Researcher: The surface this binder covers spans helices, strands and loops of a DUF2288 domain-containing protein from Cellvibrionales.

The target sequence is: MTDQQVSRQHNEGRQNEEQELIARLNGETAKIDWHDLQTHYAAGNVVGITPAADLIKVAIEFNRDNAAQIQQWLADGSLFEISDQQAQQWFNDNQQLWALVIPPFVLVQQVAQ

The starting 68-residue minibinder is: QSRRAGMPPEEQEEALFEEIMLRRREYDVIERELEREFRAAGRPVDSAAFAARLDELWARQKARRRAQ

Co-folded model of the target and the binder:
Amino acid sequence: MTDQQVSRQHNEGRQNEEQELIARLNGETAKIDWHDLQTHYAAGNVVGITPAADLIKVAIEFNRDNAAQIQQWLADGSLFEISDQQAQQWFNDNQQLWALVIPPFVLVQQVAQ
Amino acid sequence: QSRRAGMPPEEQEEALFEEIMLRRREYDVIERELEREFRAAGRPVDSAAFAARLDELWARQKARRRAQ
């Protein structure tokens, strides 16, 4: 087996495992009413994600404990704390969100209109 | 009101980052201790029983933090 063939087989294995993780996280992602997240919000476990960011990519990096990437996303606003004002607005609007649990957090992203 | 509402934006960001990392670490400690307990008892960690117990322990940790 050539070095190129061994490298290709190894990379294909990693790609398959990553694709399985992506598929699992997509399958675990649910459309949830903000009303149903109140206990999690009160506990401070909800992390907001802007519509422009990739929810699954964020979840992968949380799962990897990639502190540097998480810090970057907080710095550029891709991740944010949900203010009391925003929470009230979502409550009043019966807002639905894409939600994905990466314990101990619930990652939420506004459903595109 | 948010606990961080009176801070400058950069301080709010840093405090949020630190809180996320702290909560992740706390959860990992609880999960790892429970994994050791289940494995010592010969019980599977990829089970509904494990998940339910982990949720209970985490809820107790959150209640302790609110009391402080």

Modeller: Every structure here is a prediction, and every verdict on binding rests on computation rather than experiment. Replaced residues always belong to the binder, and the partners they touch to the target.

Researcher: The first trial makes Leu16 to Gly, Arg24 to Lys and Lys62 to Ile. Leu16 rests against Leu74 and Glu81, while Lys62 grazes Ala43 and Asn45. Arg24 forms a salt bridge with Asp65 and hydrogen bonds to the backbone of Phe62, Asn63 and Pro103.

Modeller: The variant is inferior by the score, so the starting design stays. Lys24 keeps the salt bridge and meets Phe105 but loses the backbone bonds, and Ile62 contacts Ala43. Gly16 gives up most of leucine's packing and may also loosen the binder's first helix.

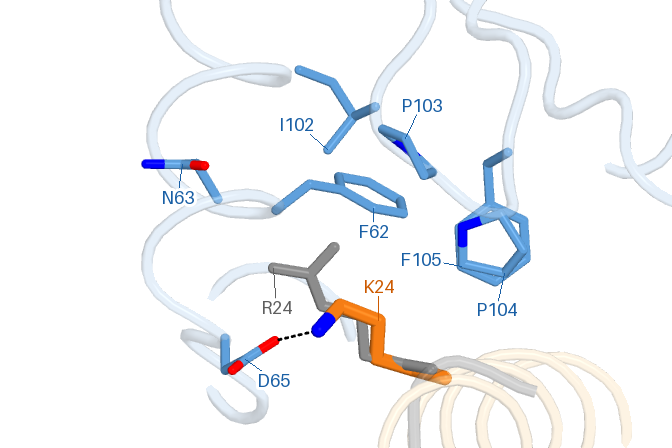
Arg24 to Lys near target Phe62, Asp65 and Phe105, with the old side chain gray, the new one orange and target residues blue. Only one of the repeated predictions is pictured each time, with dashes for its possible hydrogen bonds; the description keeps to bonds found in a majority of the models.

Researcher: What about Leu16 to Thr, Arg23 to Ala and Asp28 to Pro? Leu16 covers Leu74, and Asp28 sits near the like-charged Asp65. Arg23 lies against Phe105 and hydrogen bonds to Asn45 and the backbone of Ala43 and Gly44.

Modeller: That is a large predicted loss, with no reliable placement of the binder. Proline lacks the amide hydrogen a helix needs, so it may distort the main binding helix, though the other replacements could contribute.

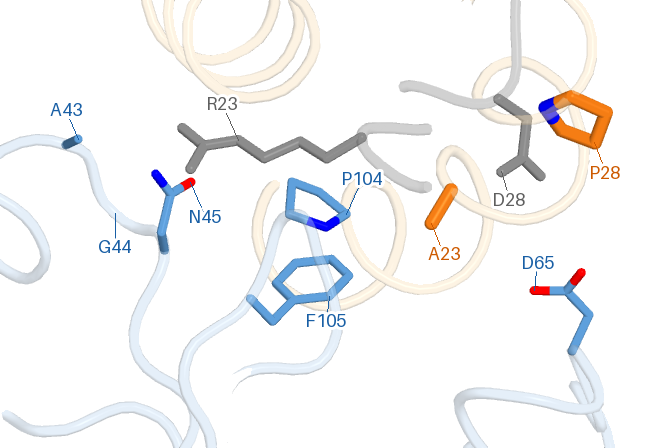
Arg23 to Ala and Asp28 to Pro, overlaid on the earlier pose near target Asn45, Asp65 and Phe105.

Researcher: Next are Gln1 to Ser, Glu13 to Ala and Arg24 to Met. Gln1 brushes Asp84, Glu13 hardly reaches Leu74 and Ala75, and Arg24 has its polar network around Asp65.

Modeller: Together they are predicted to improve binding, and this becomes the best design so far. Met24 nestles against Phe62 and Phe105, Ala13 meets Leu74, and binder Glu14 gains a hydrogen bond to Gln71. Ser1 has no steady partner. A flexible, nonpolar methionine plausibly suits those aromatic rings, although its share is not isolated.

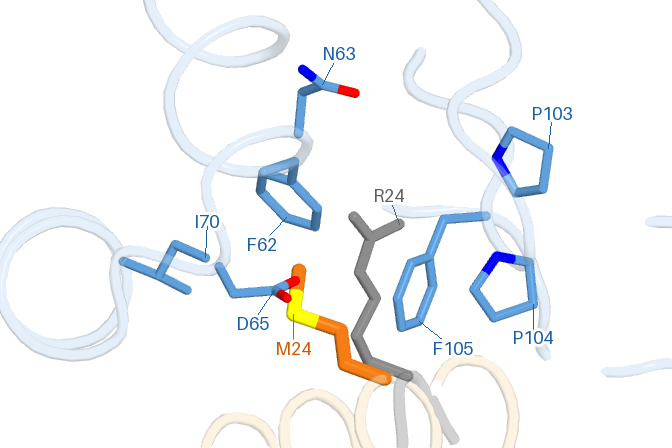
Arg24 to Met beside target Phe62, Asp65 and Phe105.

Researcher: From there, take Ala13 to Met, Tyr27 to Val and Asp28 to Arg. Ala13 touches Leu74, Tyr27 lies across Pro103 and Pro104, and Asp28 still neighbors Asp65.

Modeller: This set is predicted to be deleterious and is dropped. Arg28 pairs with Asp65 and Met13 extends to Ala75, but Val27 misses Pro103, and binder Glu14 loses its bond to Gln71. Aromatic rings stack well on prolines, so losing the tyrosine may outweigh the new salt bridge.

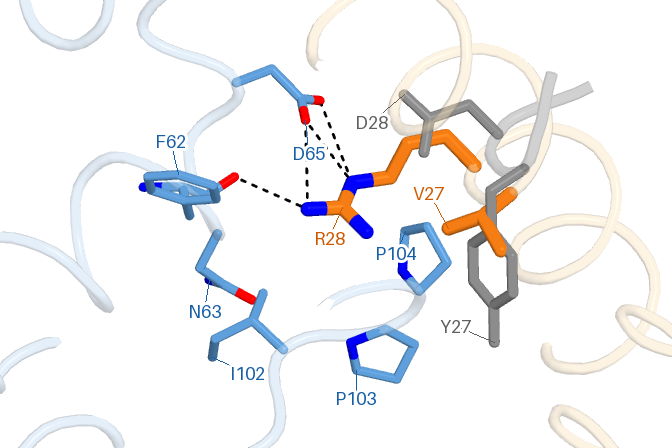
Asp28 to Arg and Tyr27 to Val near target Asp65, Pro103 and Pro104.

Researcher: How do Glu14 to Lys, Tyr27 to Ala and Asp28 to Pro fare? The old residues bond to Gln71, cover the target's proline pair and sit near Asp65, respectively.

Modeller: They are far inferior by the score, and no convincing complex emerges. Removing the ring while putting proline into the helix probably harms both packing and shape.

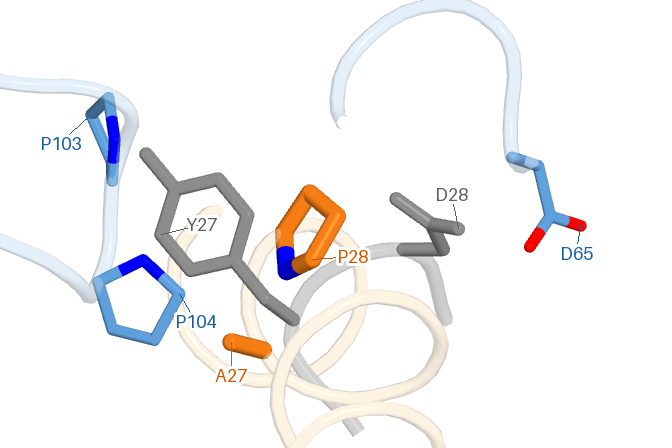
Tyr27 to Ala and Asp28 to Pro near target Asp65, Pro103 and Pro104.

Researcher: Consider Phe17 to His, Arg23 to Glu and Met24 to Ile. Phe17 contacts Ala67, Ile70, Gln71 and Leu74 on a target helix. Arg23 touches Gly44 and Phe105, and Met24 touches Phe62 and Phe105.

Modeller: These are predicted to impair binding severely, leaving the binder's position uncertain. Histidine may be too polar for that largely hydrophobic patch, and branched isoleucine may not reach where methionine does.

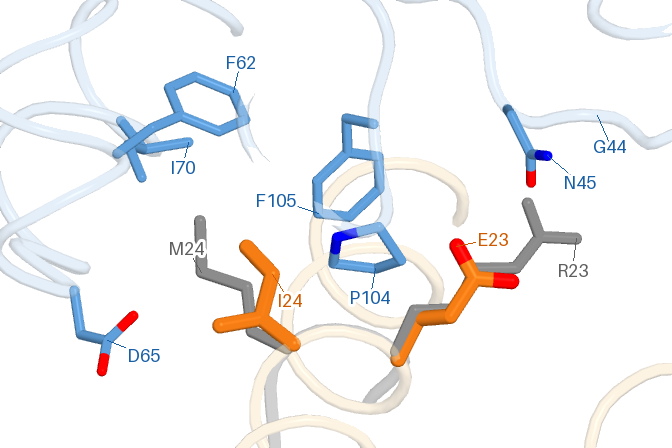
Met24 to Ile and Arg23 to Glu, overlaid on the earlier pose near target Gly44, Phe62 and Phe105.

Researcher: And Ala13 to Ser, Tyr27 to Asn and Arg66 to Lys? Ala13 meets Leu74 and Tyr27 the prolines, while Arg66, in the second helix, has no steady contact.

Modeller: The predicted loss is large, without a dependable bound arrangement. Small, polar asparagine seems a poor substitute for a broad ring over the prolines.

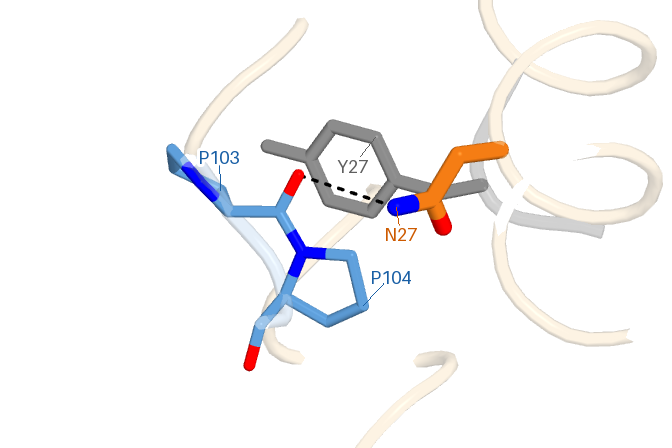
Tyr27 to Asn beside target Pro103 and Pro104.

Researcher: Another trial combines Ala13 to Phe, Ile20 to Tyr and Arg23 to Trp. Ile20 sits between Leu74, which Ala13 also touches, and Phe105, which Arg23 also touches.

Modeller: By the score it is far inferior to the best design so far, and its docking is unresolved. Three bulky aromatic side chains may overcrowd this face of the helix.

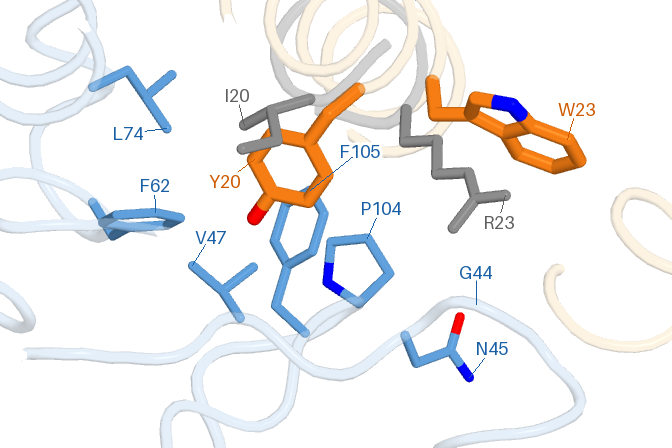
Ile20 to Tyr and Arg23 to Trp, overlaid on the earlier pose near target Asn45, Leu74 and Phe105.

Researcher: What happens with Leu16 to Arg and Arg66 to Leu? Leu16 now lies against Leu74, Phe80 and Glu81, and Arg66 has no regular partner.

Modeller: The pair is predicted to be strongly deleterious, with no trustworthy pose. Although target Glu81 offers an opposite charge, arginine probably fits badly against the nonpolar residues beside it.

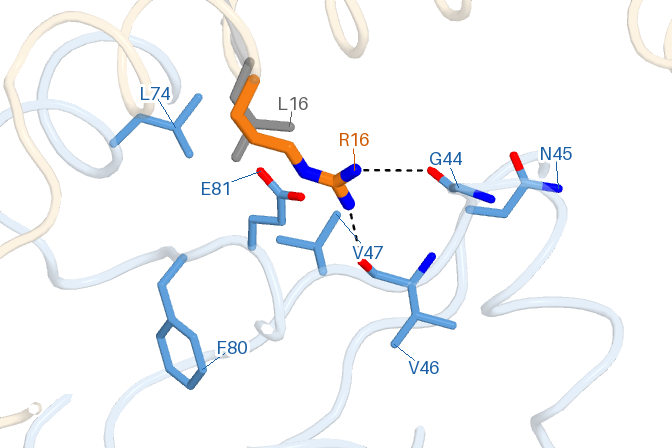
Leu16 to Arg near target Leu74, Phe80 and Glu81.

Researcher: Now take Phe17 to Leu, Ile20 to Val and Tyr27 to Ile. Phe17 spans Ala67 to Leu74, Ile20 bridges Leu74 and Phe105, and Tyr27 covers the prolines.

Modeller: A large predicted loss follows, and the binder cannot be placed with confidence. Each new side chain is nonpolar but smaller, which suggests that size and shape matter alongside hydrophobicity.

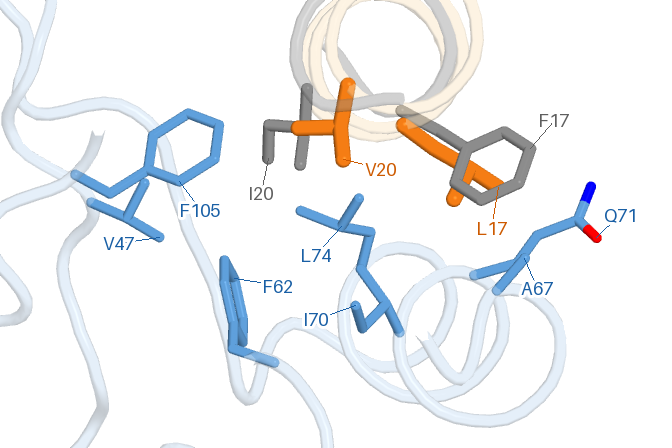
Phe17 to Leu and Ile20 to Val, overlaid on the earlier pose near target Ile70, Leu74 and Phe105.

Researcher: What of Met21 to Ile and Trp58 to Met? Met21 contacts Ala67 and Ile70, and Trp58 reaches Pro104 from the second helix.

Modeller: This is a predicted gain, and both replacements enter the best design so far. Ile21 keeps only Ala67, and Met58 just grazes Pro104, so their own contacts do not explain it. A shift in seating might: binder Arg25 gains a salt bridge to Asp65, while binder Arg23 and Lys62 hydrogen bond to Asn45 and the Ala43 backbone, respectively.

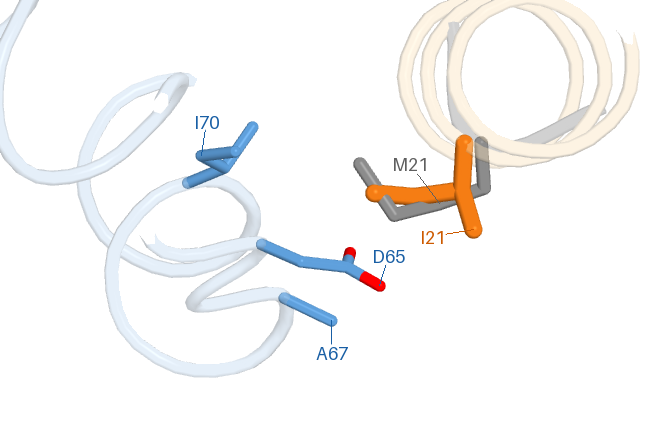
Met21 to Ile near target Asp65, Ala67 and Ile70.

Researcher: On that design come Arg4 to Ala, Ile20 to Gln and Lys62 to Arg. Arg4, in the opening loop, pairs with Glu81. Ile20 touches Phe62, Leu74 and Phe105, and Lys62 bonds to Ala43.

Modeller: They are predicted to impair binding greatly, and no clear pose results. Glutamine would put a polar amide among hydrophobic groups, and alanine cannot keep the salt bridge; either could be costly.

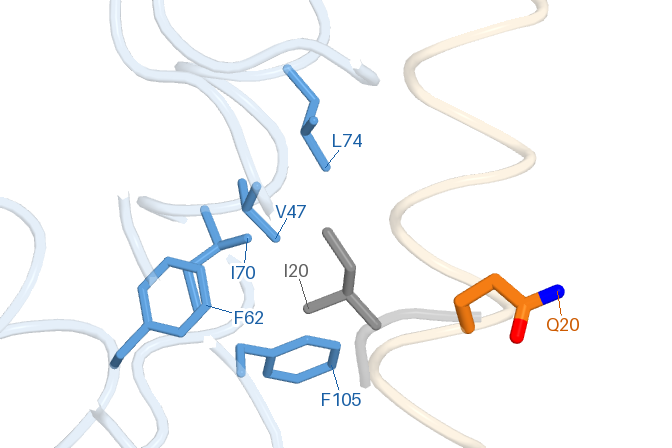
Ile20 to Gln, overlaid on the earlier pose near target Phe62, Leu74 and Phe105.

Researcher: How about Ser1 to His, Ser2 to Asn and Phe17 to Asn? Ser1 skims Glu81, Ser2 has no steady partner, and Phe17 covers its patch from Ala67 to Leu74.

Modeller: That variant is far inferior by the score. Asn17 bonds to the Gln71 backbone and still touches Leu74, but lets go of Ala67 and Ile70, while His1 and Asn2 make only glancing contact. The hydrogen bond apparently cannot repay the lost aromatic packing.

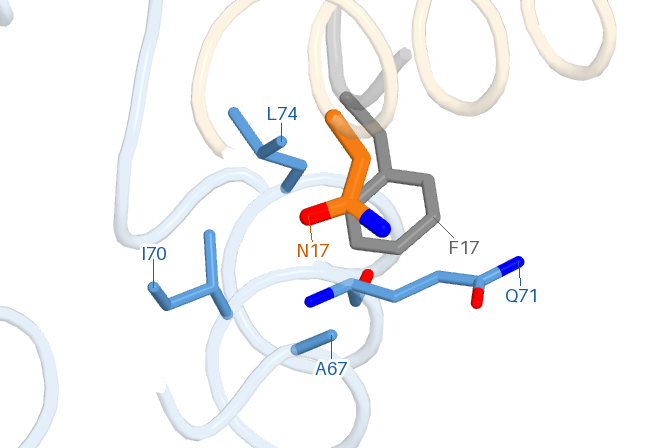
Phe17 to Asn beside target Ala67, Ile70, Gln71 and Leu74.

Researcher: Then there are Ser1 to Asn, Ala13 to Pro and Met58 to Phe. The old contacts are all faint: Ser1 with Glu81, Ala13 with Leu74 and Ala75, and Met58 with Pro104.

Modeller: The combination is predicted to be highly deleterious, and the bound geometry is uncertain. Such faint contacts explain little, but Pro13 may disturb the first helix.

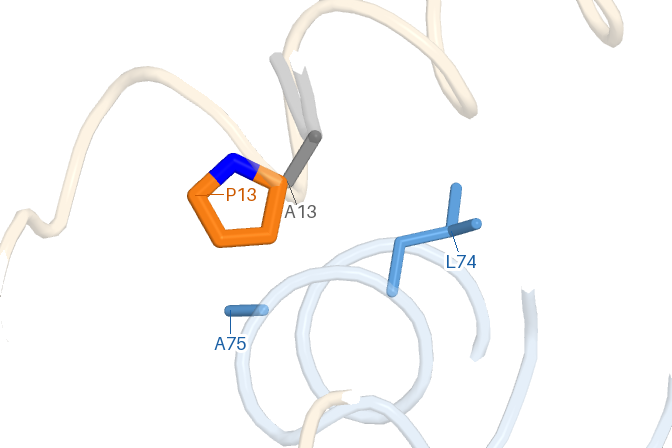
Ala13 to Pro, overlaid on the earlier pose near target Leu74 and Ala75.

Researcher: What follows from Glu14 to Leu, Ile20 to Glu and Met58 to Ile? Glu14 bonds to Gln71, Ile20 sits among Phe62, Leu74 and Phe105, and Met58 brushes Pro104.

Modeller: They bring a heavy predicted loss and no reliable complex. Burying a negative charge in that hydrophobic cluster is a likely cause.

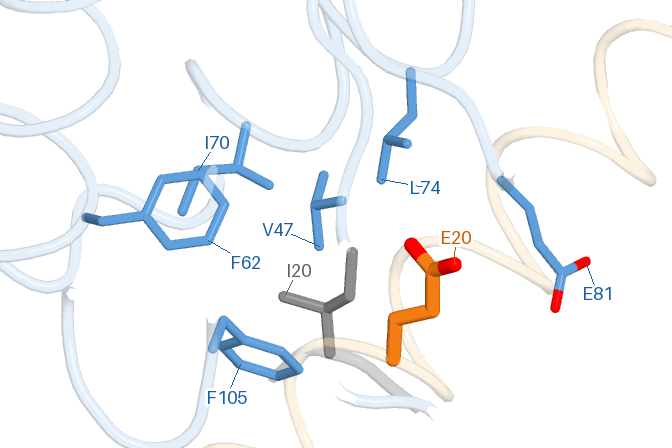
Ile20 to Glu, overlaid on the earlier pose near target Phe62, Leu74 and Phe105.

Researcher: And Ala15 to Ser, Arg23 to Asp and Met58 to Trp? Ala15 has no steady contact, Arg23 bonds to Gly44 and Asn45 and leans on Phe105, and Met58 grazes Pro104.

Modeller: This set is predicted to be beneficial and is kept. The restored Trp58 rests on Pro104 and hydrogen bonds to Asn45, Asp23 retains only Phe105, and Ser15 has no regular partner. Binder Lys62 and Arg66 gain bonds to the backbone of Gly44 and Ala42, respectively. Closer engagement of the second helix may outweigh some lost packing on target Ile70 and Phe62.

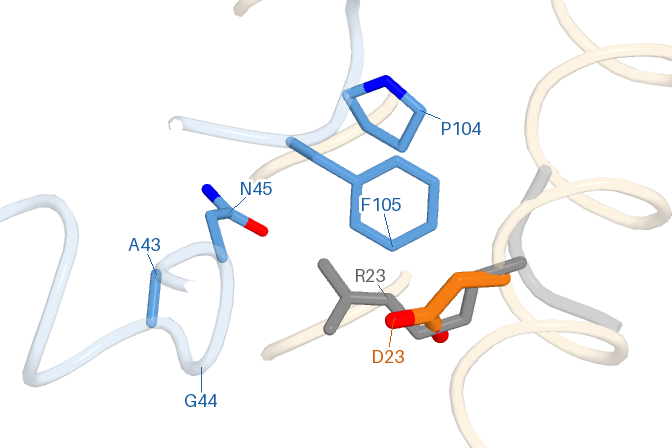
Arg23 to Asp near target Gly44, Asn45 and Phe105.

Researcher: Which design is best overall?

Modeller: That last one, which is far superior to the start by the score. It carries Gln1 to Ser, Glu13 to Ala, Ala15 to Ser, Met21 to Ile, Arg23 to Asp and Arg24 to Met.

Its sequence is: SSRRAGMPPEEQAESLFEEIILDMREYDVIERELEREFRAAGRPVDSAAFAARLDELWARQKARRRAQ

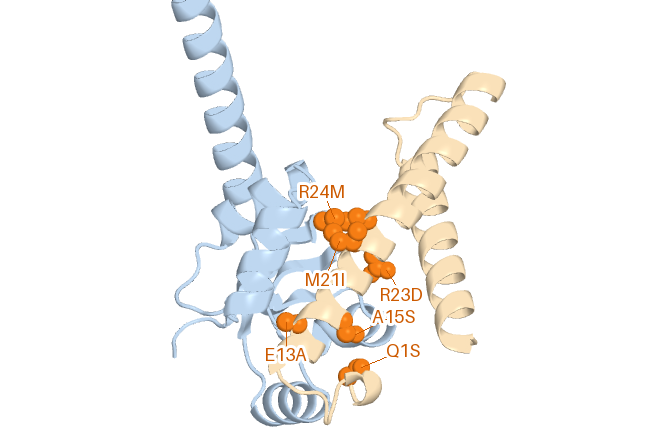
The final complex, with the target pale blue, the binder pale orange and side chains that differ from the start as orange spheres.

Researcher: So what does this target want from a binder?

Modeller: Because replacements came in groups, single-position preferences are inferences. The predictions favor a nonpolar face on the first helix: small Ala13 by Leu74, Leu16 against Leu74 and Phe80, aromatic Phe17 and aliphatic Ile21 by Ala67, Ile20 between Leu74 and Phe105, flexible Met24 against Phe62 and Phe105, and the Tyr27 ring over Pro103 and Pro104.

Around that core, they favor binder Arg4 pairing with Glu81, Trp58 meeting Pro104 and Asn45, and Lys62 and Arg66 donating hydrogen bonds to the target backbone from Ala42 to Gly44. Binder position 23 need not be positive, and a salt bridge to target Asp65 appears optional. The predictions argue against proline in the first helix, glycine or polar residues at 16, loss of the large rings at 17 and 27, and polar, oversized or undersized side chains at 20.